# Antibody Fv variants against a HicA family toxin

The target was a bacterial HicA family toxin from a type II toxin-antitoxin system.

Target sequence: MSEFLELKRNEFEAFLLRFSRPGSLKFRNNKWVGLNREGKPFTVHVKHGSTRKYPPPLIKAVAKDLKVSLEEFQEWHKNL

Starting Fv, with the heavy chain (HC) and light chain (LC) each numbered sequentially: VH: QVQLQESGPGLVKPSETLSLTCTVSGFSVRLYAWHWVRQAPGKGLEWLGVISNPERALYNTPFTSRLTISVDTSKNQFSLKLSSVTAADTAVYYCARLAGMALDHWGQGTLVTVSS VL: EIVLTQSPDFQSVTPKEKVTITCRASQSVYDDLHWYQQKPDQSPKLLIKHATTLQSGIPSRFSGSGSGTDFTLTINSLEAEDAATYYCQQTGSFTWTFGQGTKLEIK

Nothing was measured at the bench; every structure and every effect on binding is a model's prediction.

## 1. LC Y30F

LC Y30, in CDR-L1, lay against target R28, and the substitution removed its hydroxyl. The predicted annotation was that LC Y30F made the Fv bind about as well as before. The phenylalanine still rested on target R28, suggesting that this contact did not need the hydroxyl. The starting design remained the running best.

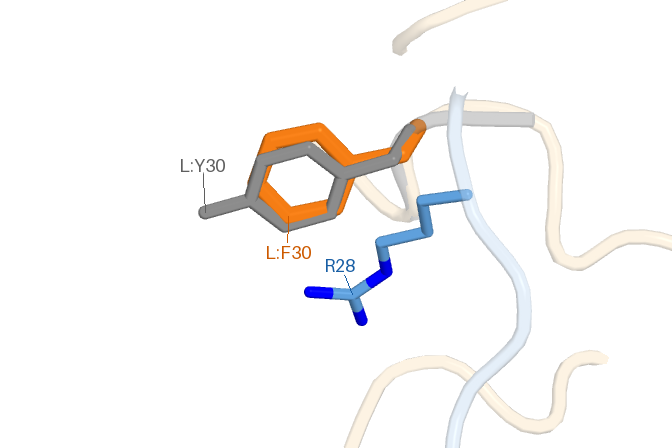
LC Y30F beside target R28, with the old side chain in gray, the new one in orange and the target in blue. These views use one predicted model apiece and draw its polar contacts as dashes; the text counts only contacts that most of the models share.

## 2. HC R56D, LC Y30Q, LC D31A

HC R56, in CDR-H2, touched target P22. LC Y30 lay against target R28, while LC D31 only grazed target F27, R28 and N29. The computed effect on binding was a probable wash, and none of the three was kept.

HC D56 and LC Q30 retained their packing partners, and LC A31 had no lasting contact. The packing seemed to tolerate quite different side chains, although opposing effects could have cancelled.

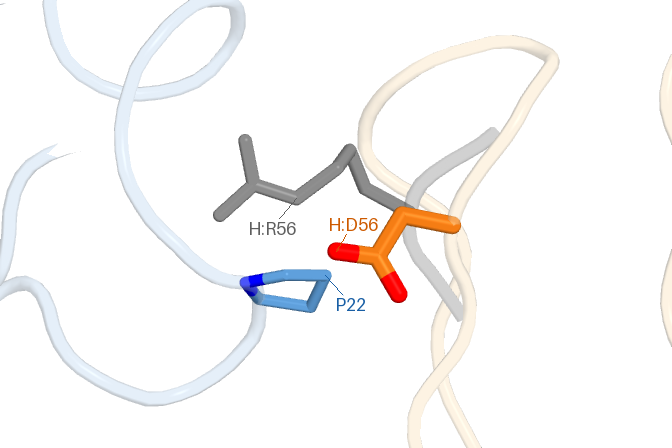
HC R56D near target P22, with the old binder laid onto the new pose.

## 3. HC M101W, LC D32H

HC M101, in CDR-H3, sat against target L25 and W32, and its backbone hydrogen-bonded to target E13. LC D32, in CDR-L1, formed a salt bridge with target R28. The variant was annotated as strongly affinity-lowering in the prediction and was dropped.

It could not be placed reliably on the target. Tryptophan may have been too bulky, and histidine lacked the negative charge for the salt bridge, but the two effects could not be separated.

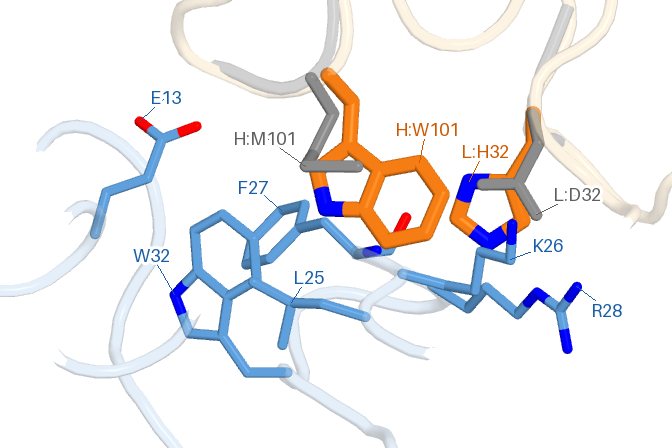
HC M101W and LC D32H laid onto the earlier pose, with target E13, L25, K26, F27, R28 and W32.

## 4. HC N53W, LC D32Y

Aromatic residues replaced HC N53, which touched target R18 from CDR-H2, and LC D32, the charge partner of target R28. As I read the prediction, the pair was a large loss for binding. No dependable pose emerged, and the running best stood. Removal of the LC D32 charge was again a suspect, though the tryptophan could also have contributed.

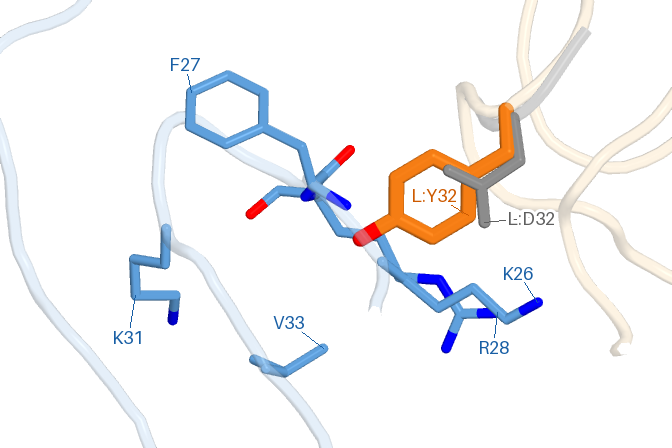
LC D32Y laid onto the earlier pose, with target K26, F27, R28, K31 and V33.

## 5. HC N53D

HC N53, next to target R18, was exchanged for an acid of nearly the same shape. Of the running best and the HC N53D variant, the better predicted binder was the variant, and the substitution was carried forward.

HC D53 itself only brushed target R18. However, HC R56 gained packing on that arginine and a hydrogen bond to the target L17 backbone. HC M101 picked up target K26, while HC L31 lost target E11. A negative charge may have helped the binder's and target's arginines sit together.

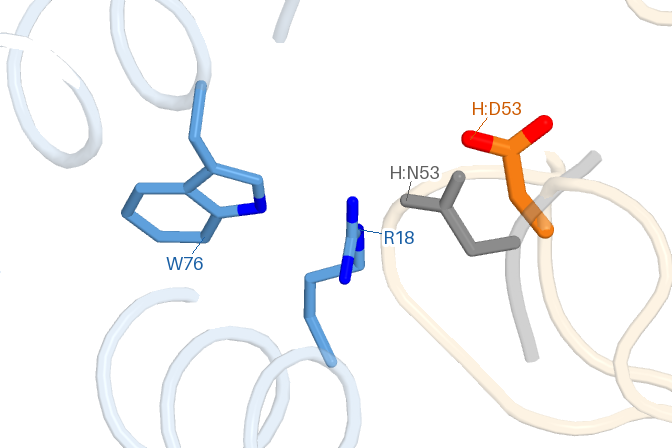
HC N53D with target R18 and W76.

## 6. HC Y32F, HC R56F

HC Y32, in CDR-H1, touched and hydrogen-bonded to target N10. HC R56 now bonded to the backbone of target L17 and S20 and lay against target R18 and P22. By the computed annotation, the two phenylalanines made the Fv bind far worse, and neither was kept. The binding mode was uncertain. Each substitution removed hydrogen-bonding groups, so either might have been responsible.

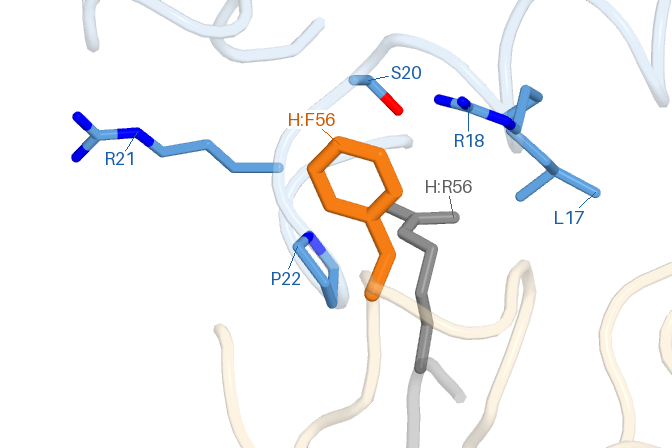
HC R56F with target L17, R18, S20, R21 and P22.

## 7. LC Y30D

Aspartate replaced the LC Y30 ring that rested on target R28. The modelled effect was a probable impairment, and a large one, so tyrosine stayed. The model settled on no trustworthy pose.

An acid beside an arginine might look attractive, but this position seemed to supply packing. Phenylalanine and glutamine had both preserved that contact. Aspartate was perhaps too short, or added too much charge beside LC D31 and D32.

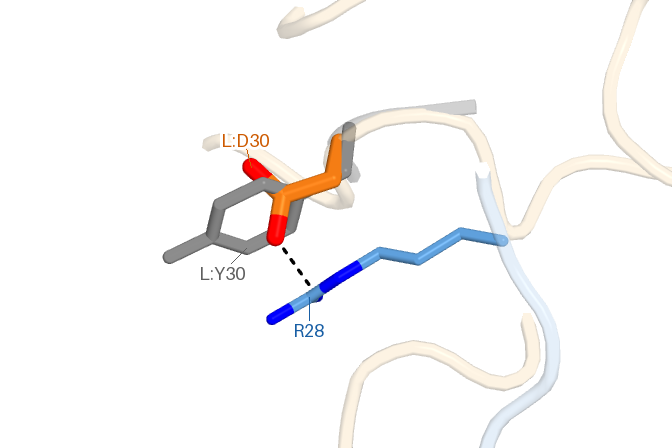
LC Y30D beside target R28.

## 8. HC Y32D, LC T91S

HC Y32 contacted target N10, and LC T91, in CDR-L3, hydrogen-bonded through its backbone to target K26. The model annotated this variant as sharply affinity-lowering, and it was set aside. Its new contacts could not be assigned with confidence. Losing the tyrosine's ring and hydroxyl seemed a likelier cause than trimming a methyl from threonine, but this design did not isolate either.

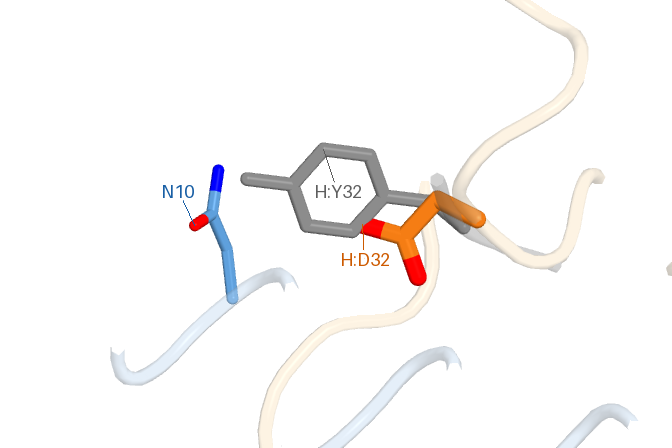
HC Y32D laid onto the earlier pose, beside target N10.

## 9. HC R56F

This design changed only HC R56, which bonded to the backbone of target L17 and S20 and touched target R18 and P22. The way I saw it, HC R56F was a major predicted loss for binding, so arginine stayed.

No reliable complex was obtained, plausibly because phenylalanine could not donate those hydrogen bonds. Aspartate had been tolerated in design 2, but that was in combination and before HC R56 gained contacts. HC R56F alone could account for design 6, leaving the effect of HC Y32F unknown.

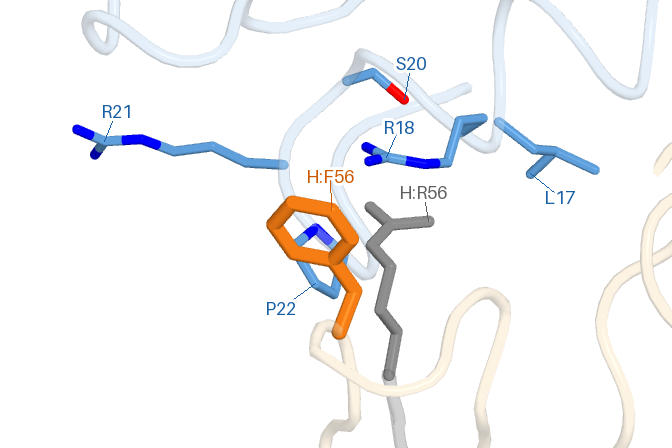
HC R56F among target L17, R18, S20, R21 and P22.

## 10. HC Y32D, HC G100A, LC D32Y

HC Y32 bonded to target N10, the backbone of HC G100 in CDR-H3 bonded to target E13, and LC D32 paired with target R28. Between the running best and this variant, the better predicted binder was the running best, by far. The variant's pose was unresolved. Two polar side-chain contacts were presumably lost together, so little could be learned about the alanine.

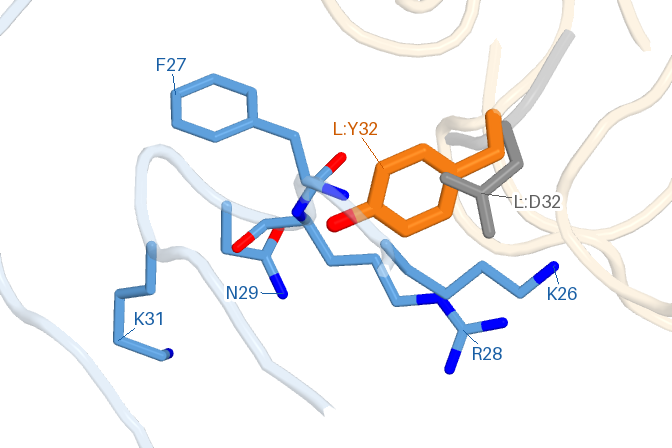
LC D32Y laid onto the earlier pose, with target K26, F27, R28, N29 and K31.

## 11. HC S52Y, HC R56K, HC G100E

HC S52, in CDR-H2, touched target L17. HC R56 held the backbone of target L17 and S20, and HC G100 bonded to target E13. The predicted annotation was that the three substitutions made the Fv bind worse, and the set was not kept.

HC Y52 still touched target L17 and added a hydrogen bond to the target G23 backbone. HC E100 kept its backbone bond and formed a salt bridge with target R9, as did HC D53 with target R18. HC K56 traded the arginine's bonds for one to the target R18 backbone, close to that residue's positive charge. That trade may have outweighed the gains, though no substitution was isolated.

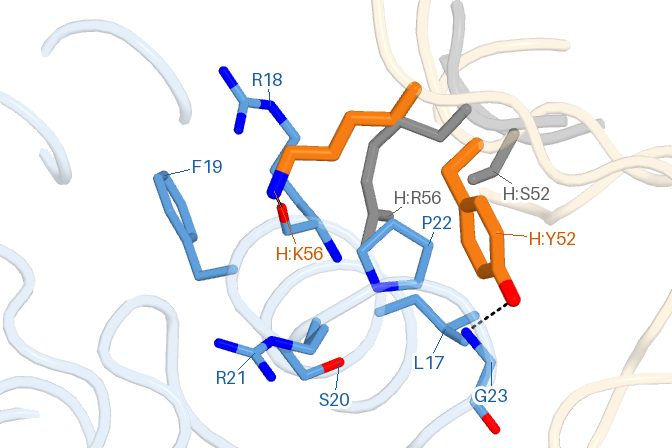
HC R56K and HC S52Y along target residues L17 to G23.

## 12. LC T91S, LC F94A

Two CDR-L3 side chains were shortened. LC T91 bonded through its backbone to target K26, and LC F94 lay over target G23 and S24. The computed effect on binding was a probable improvement, and both substitutions joined the running best.

LC S91 kept the backbone bond, LC A94 touched only target G23, and HC R56 now lay near the like charge of target R18. These contacts did not explain the gain. Smaller side chains may have let the loop settle more easily.

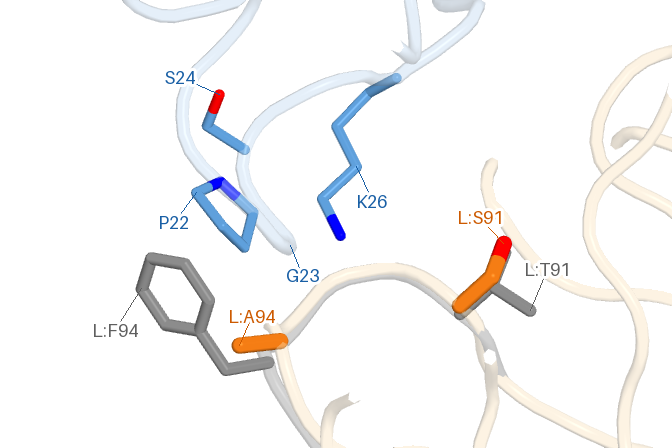
LC F94A and LC T91S with target P22, G23, S24 and K26.

## 13. HC V29I, HC S52Y, LC A94E

In the running best, neither HC V29 in CDR-H1 nor HC S52 made a persistent target contact, while LC A94 touched target G23. The variant was annotated as affinity-enhancing in the prediction, and all three substitutions were carried forward.

HC Y52 lay against target L17 and P22 and hydrogen-bonded to the target G23 backbone. HC I29 stayed unengaged, and LC E94 still touched target G23. Elsewhere, HC R30 reached target L80, and HC R56 added a bond to the target R18 backbone. The tyrosine offered the most visible explanation, but it was never tested alone and had also appeared in design 11, where HC R56 was replaced.

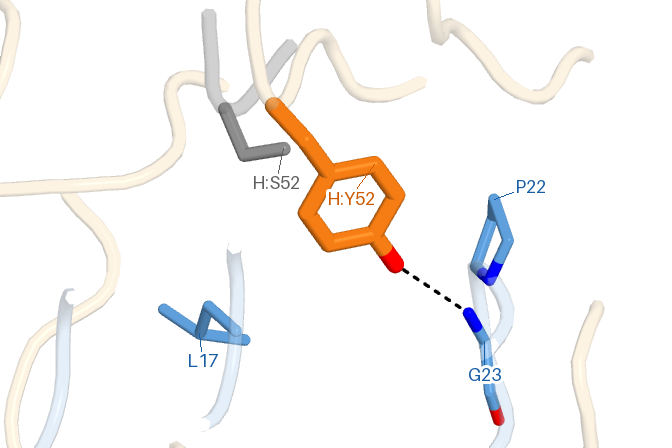
HC S52Y with target L17, P22 and G23.

## 14. LC D32Y

LC D32, still packed against and salt-bridged to target R28, was changed on its own. To my eye, the modelled result was a large loss for binding, and aspartate was retained. The variant had no well-defined placement. Tyrosine probably cost the charge pairing and may have crowded the site, which could also help explain designs 4 and 10.

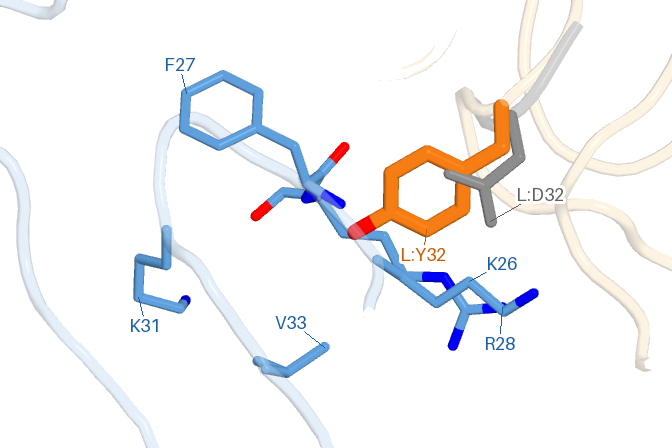
LC D32Y laid onto the earlier pose, near target K26, F27, R28, K31 and V33.

## 15. LC D31N, LC D32S, LC S91K

LC D31 now touched target R28 and bonded to the target N29 backbone. LC D32 paired with target R28, and the LC S91 backbone bonded to target K26. Of the two designs, the running best was expected to bind better, and it stayed.

LC N31 kept only the packing, and LC S32 merely grazed target F27 and R28. LC K91 bonded to the target G23 backbone but put a positive charge near target K26. Hydrogen bonds from LC H50 to target F27 and from LC S93 to target K26 disappeared. Removing two acids and adding a base probably suited this positively charged strand poorly.

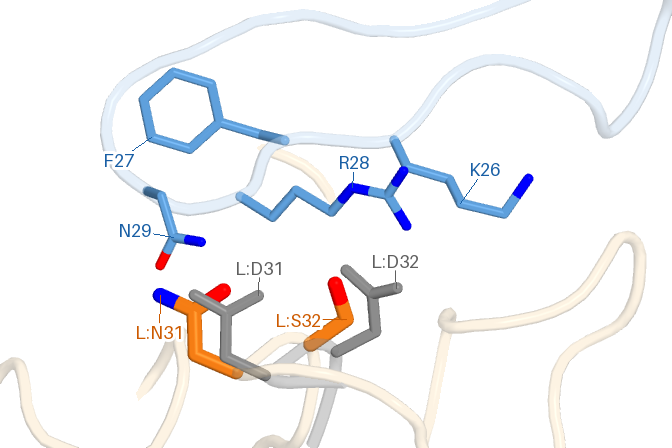
LC D31N and LC D32S with target K26, F27, R28 and N29.

## 16. HC D53Y, HC M101I

HC D53 by now formed a salt bridge with target R18, and HC M101 sat against target L25 and W32. By the computed annotation, the pair made the Fv bind far worse, and it was dropped.

HC Y53 touched target R18 without a salt bridge, and HC I101 reached only target W32. CDR-H1 gained contacts with target A14, E75 and W76, but lost hydrogen bonds to target N10 and N79 and the packing of HC R30 on target L80. Losing both the charge and methionine's reach may have shifted the heavy chain's fit.

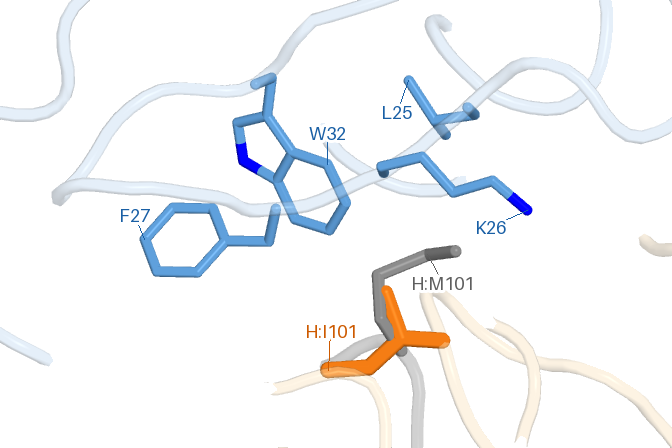
HC M101I with target L25, K26, F27 and W32.

## 17. HC R30D, HC L58Q

HC R30, in CDR-H1, lay along target N79 and L80 and bonded to the backbone of the former. HC L58, in CDR-H2, rested on target P22. The predicted effect was a probable impairment, a severe one, and neither substitution was kept.

HC D30 scarcely reached target N79, and HC Q58 exchanged the proline contact for a bond to the target G23 backbone. That bond apparently could not make up for the losses, though each site's share was unclear.

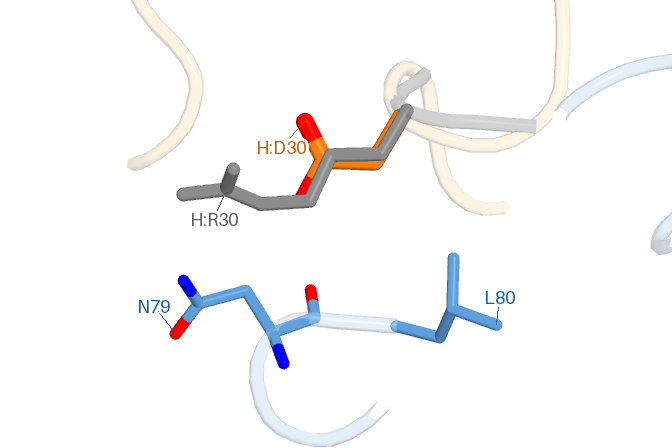
HC R30D with target N79 and L80.

## The best design

Design 13 was the best overall and was predicted to bind far better than the start, in a confidently modelled pose. It carried HC V29I, S52Y and N53D, with LC T91S and F94E.

Final sequence: VH: QVQLQESGPGLVKPSETLSLTCTVSGFSIRLYAWHWVRQAPGKGLEWLGVIYDPERALYNTPFTSRLTISVDTSKNQFSLKLSSVTAADTAVYYCARLAGMALDHWGQGTLVTVSS VL: EIVLTQSPDFQSVTPKEKVTITCRASQSVYDDLHWYQQKPDQSPKLLIKHATTLQSGIPSRFSGSGSGTDFTLTINSLEAEDAATYYCQQSGSETWTFGQGTKLEIK

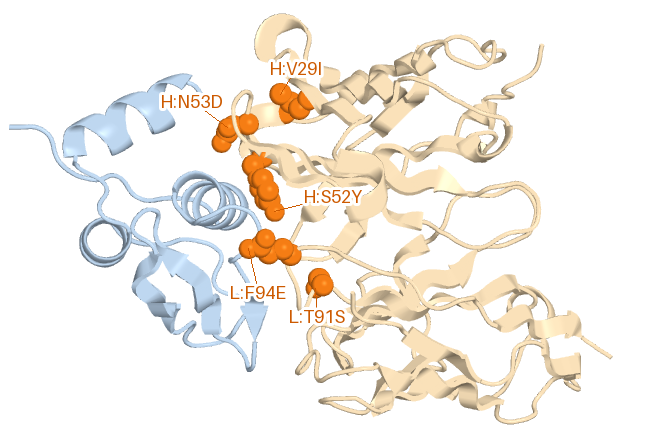
The final complex, with the target in pale blue, the binder in pale orange and side chains that differ from the start as orange spheres.

## What this target wants from a binder

Along the target strand from K26 to R28, the predictions favored an acid at LC 32 to pair with target R28, and a side chain at LC 30 long enough to pack on it, such as tyrosine or phenylalanine. LC 91 to 93 held this strand through backbone hydrogen bonds. Serine at LC 91 was favored together with a non-aromatic residue at LC 94.

Across target L17 to G23, they favored aspartate at HC 53 near target R18, and arginine at HC 56 to bond with the target backbone. Support for tyrosine at HC 52 and leucine at HC 58, both against target P22, came only from combined substitutions. The same held for flexible, hydrophobic HC M101 against target L25 and W32, HC Y32 at target N10, and the long HC R30 at the target's C-terminal end.

The clearest substitutions to avoid were LC D32Y, LC Y30D and HC R56F, each predicted to weaken binding greatly on its own. Less directly, the predictions also argued against adding positive charge opposite target K26 and R28.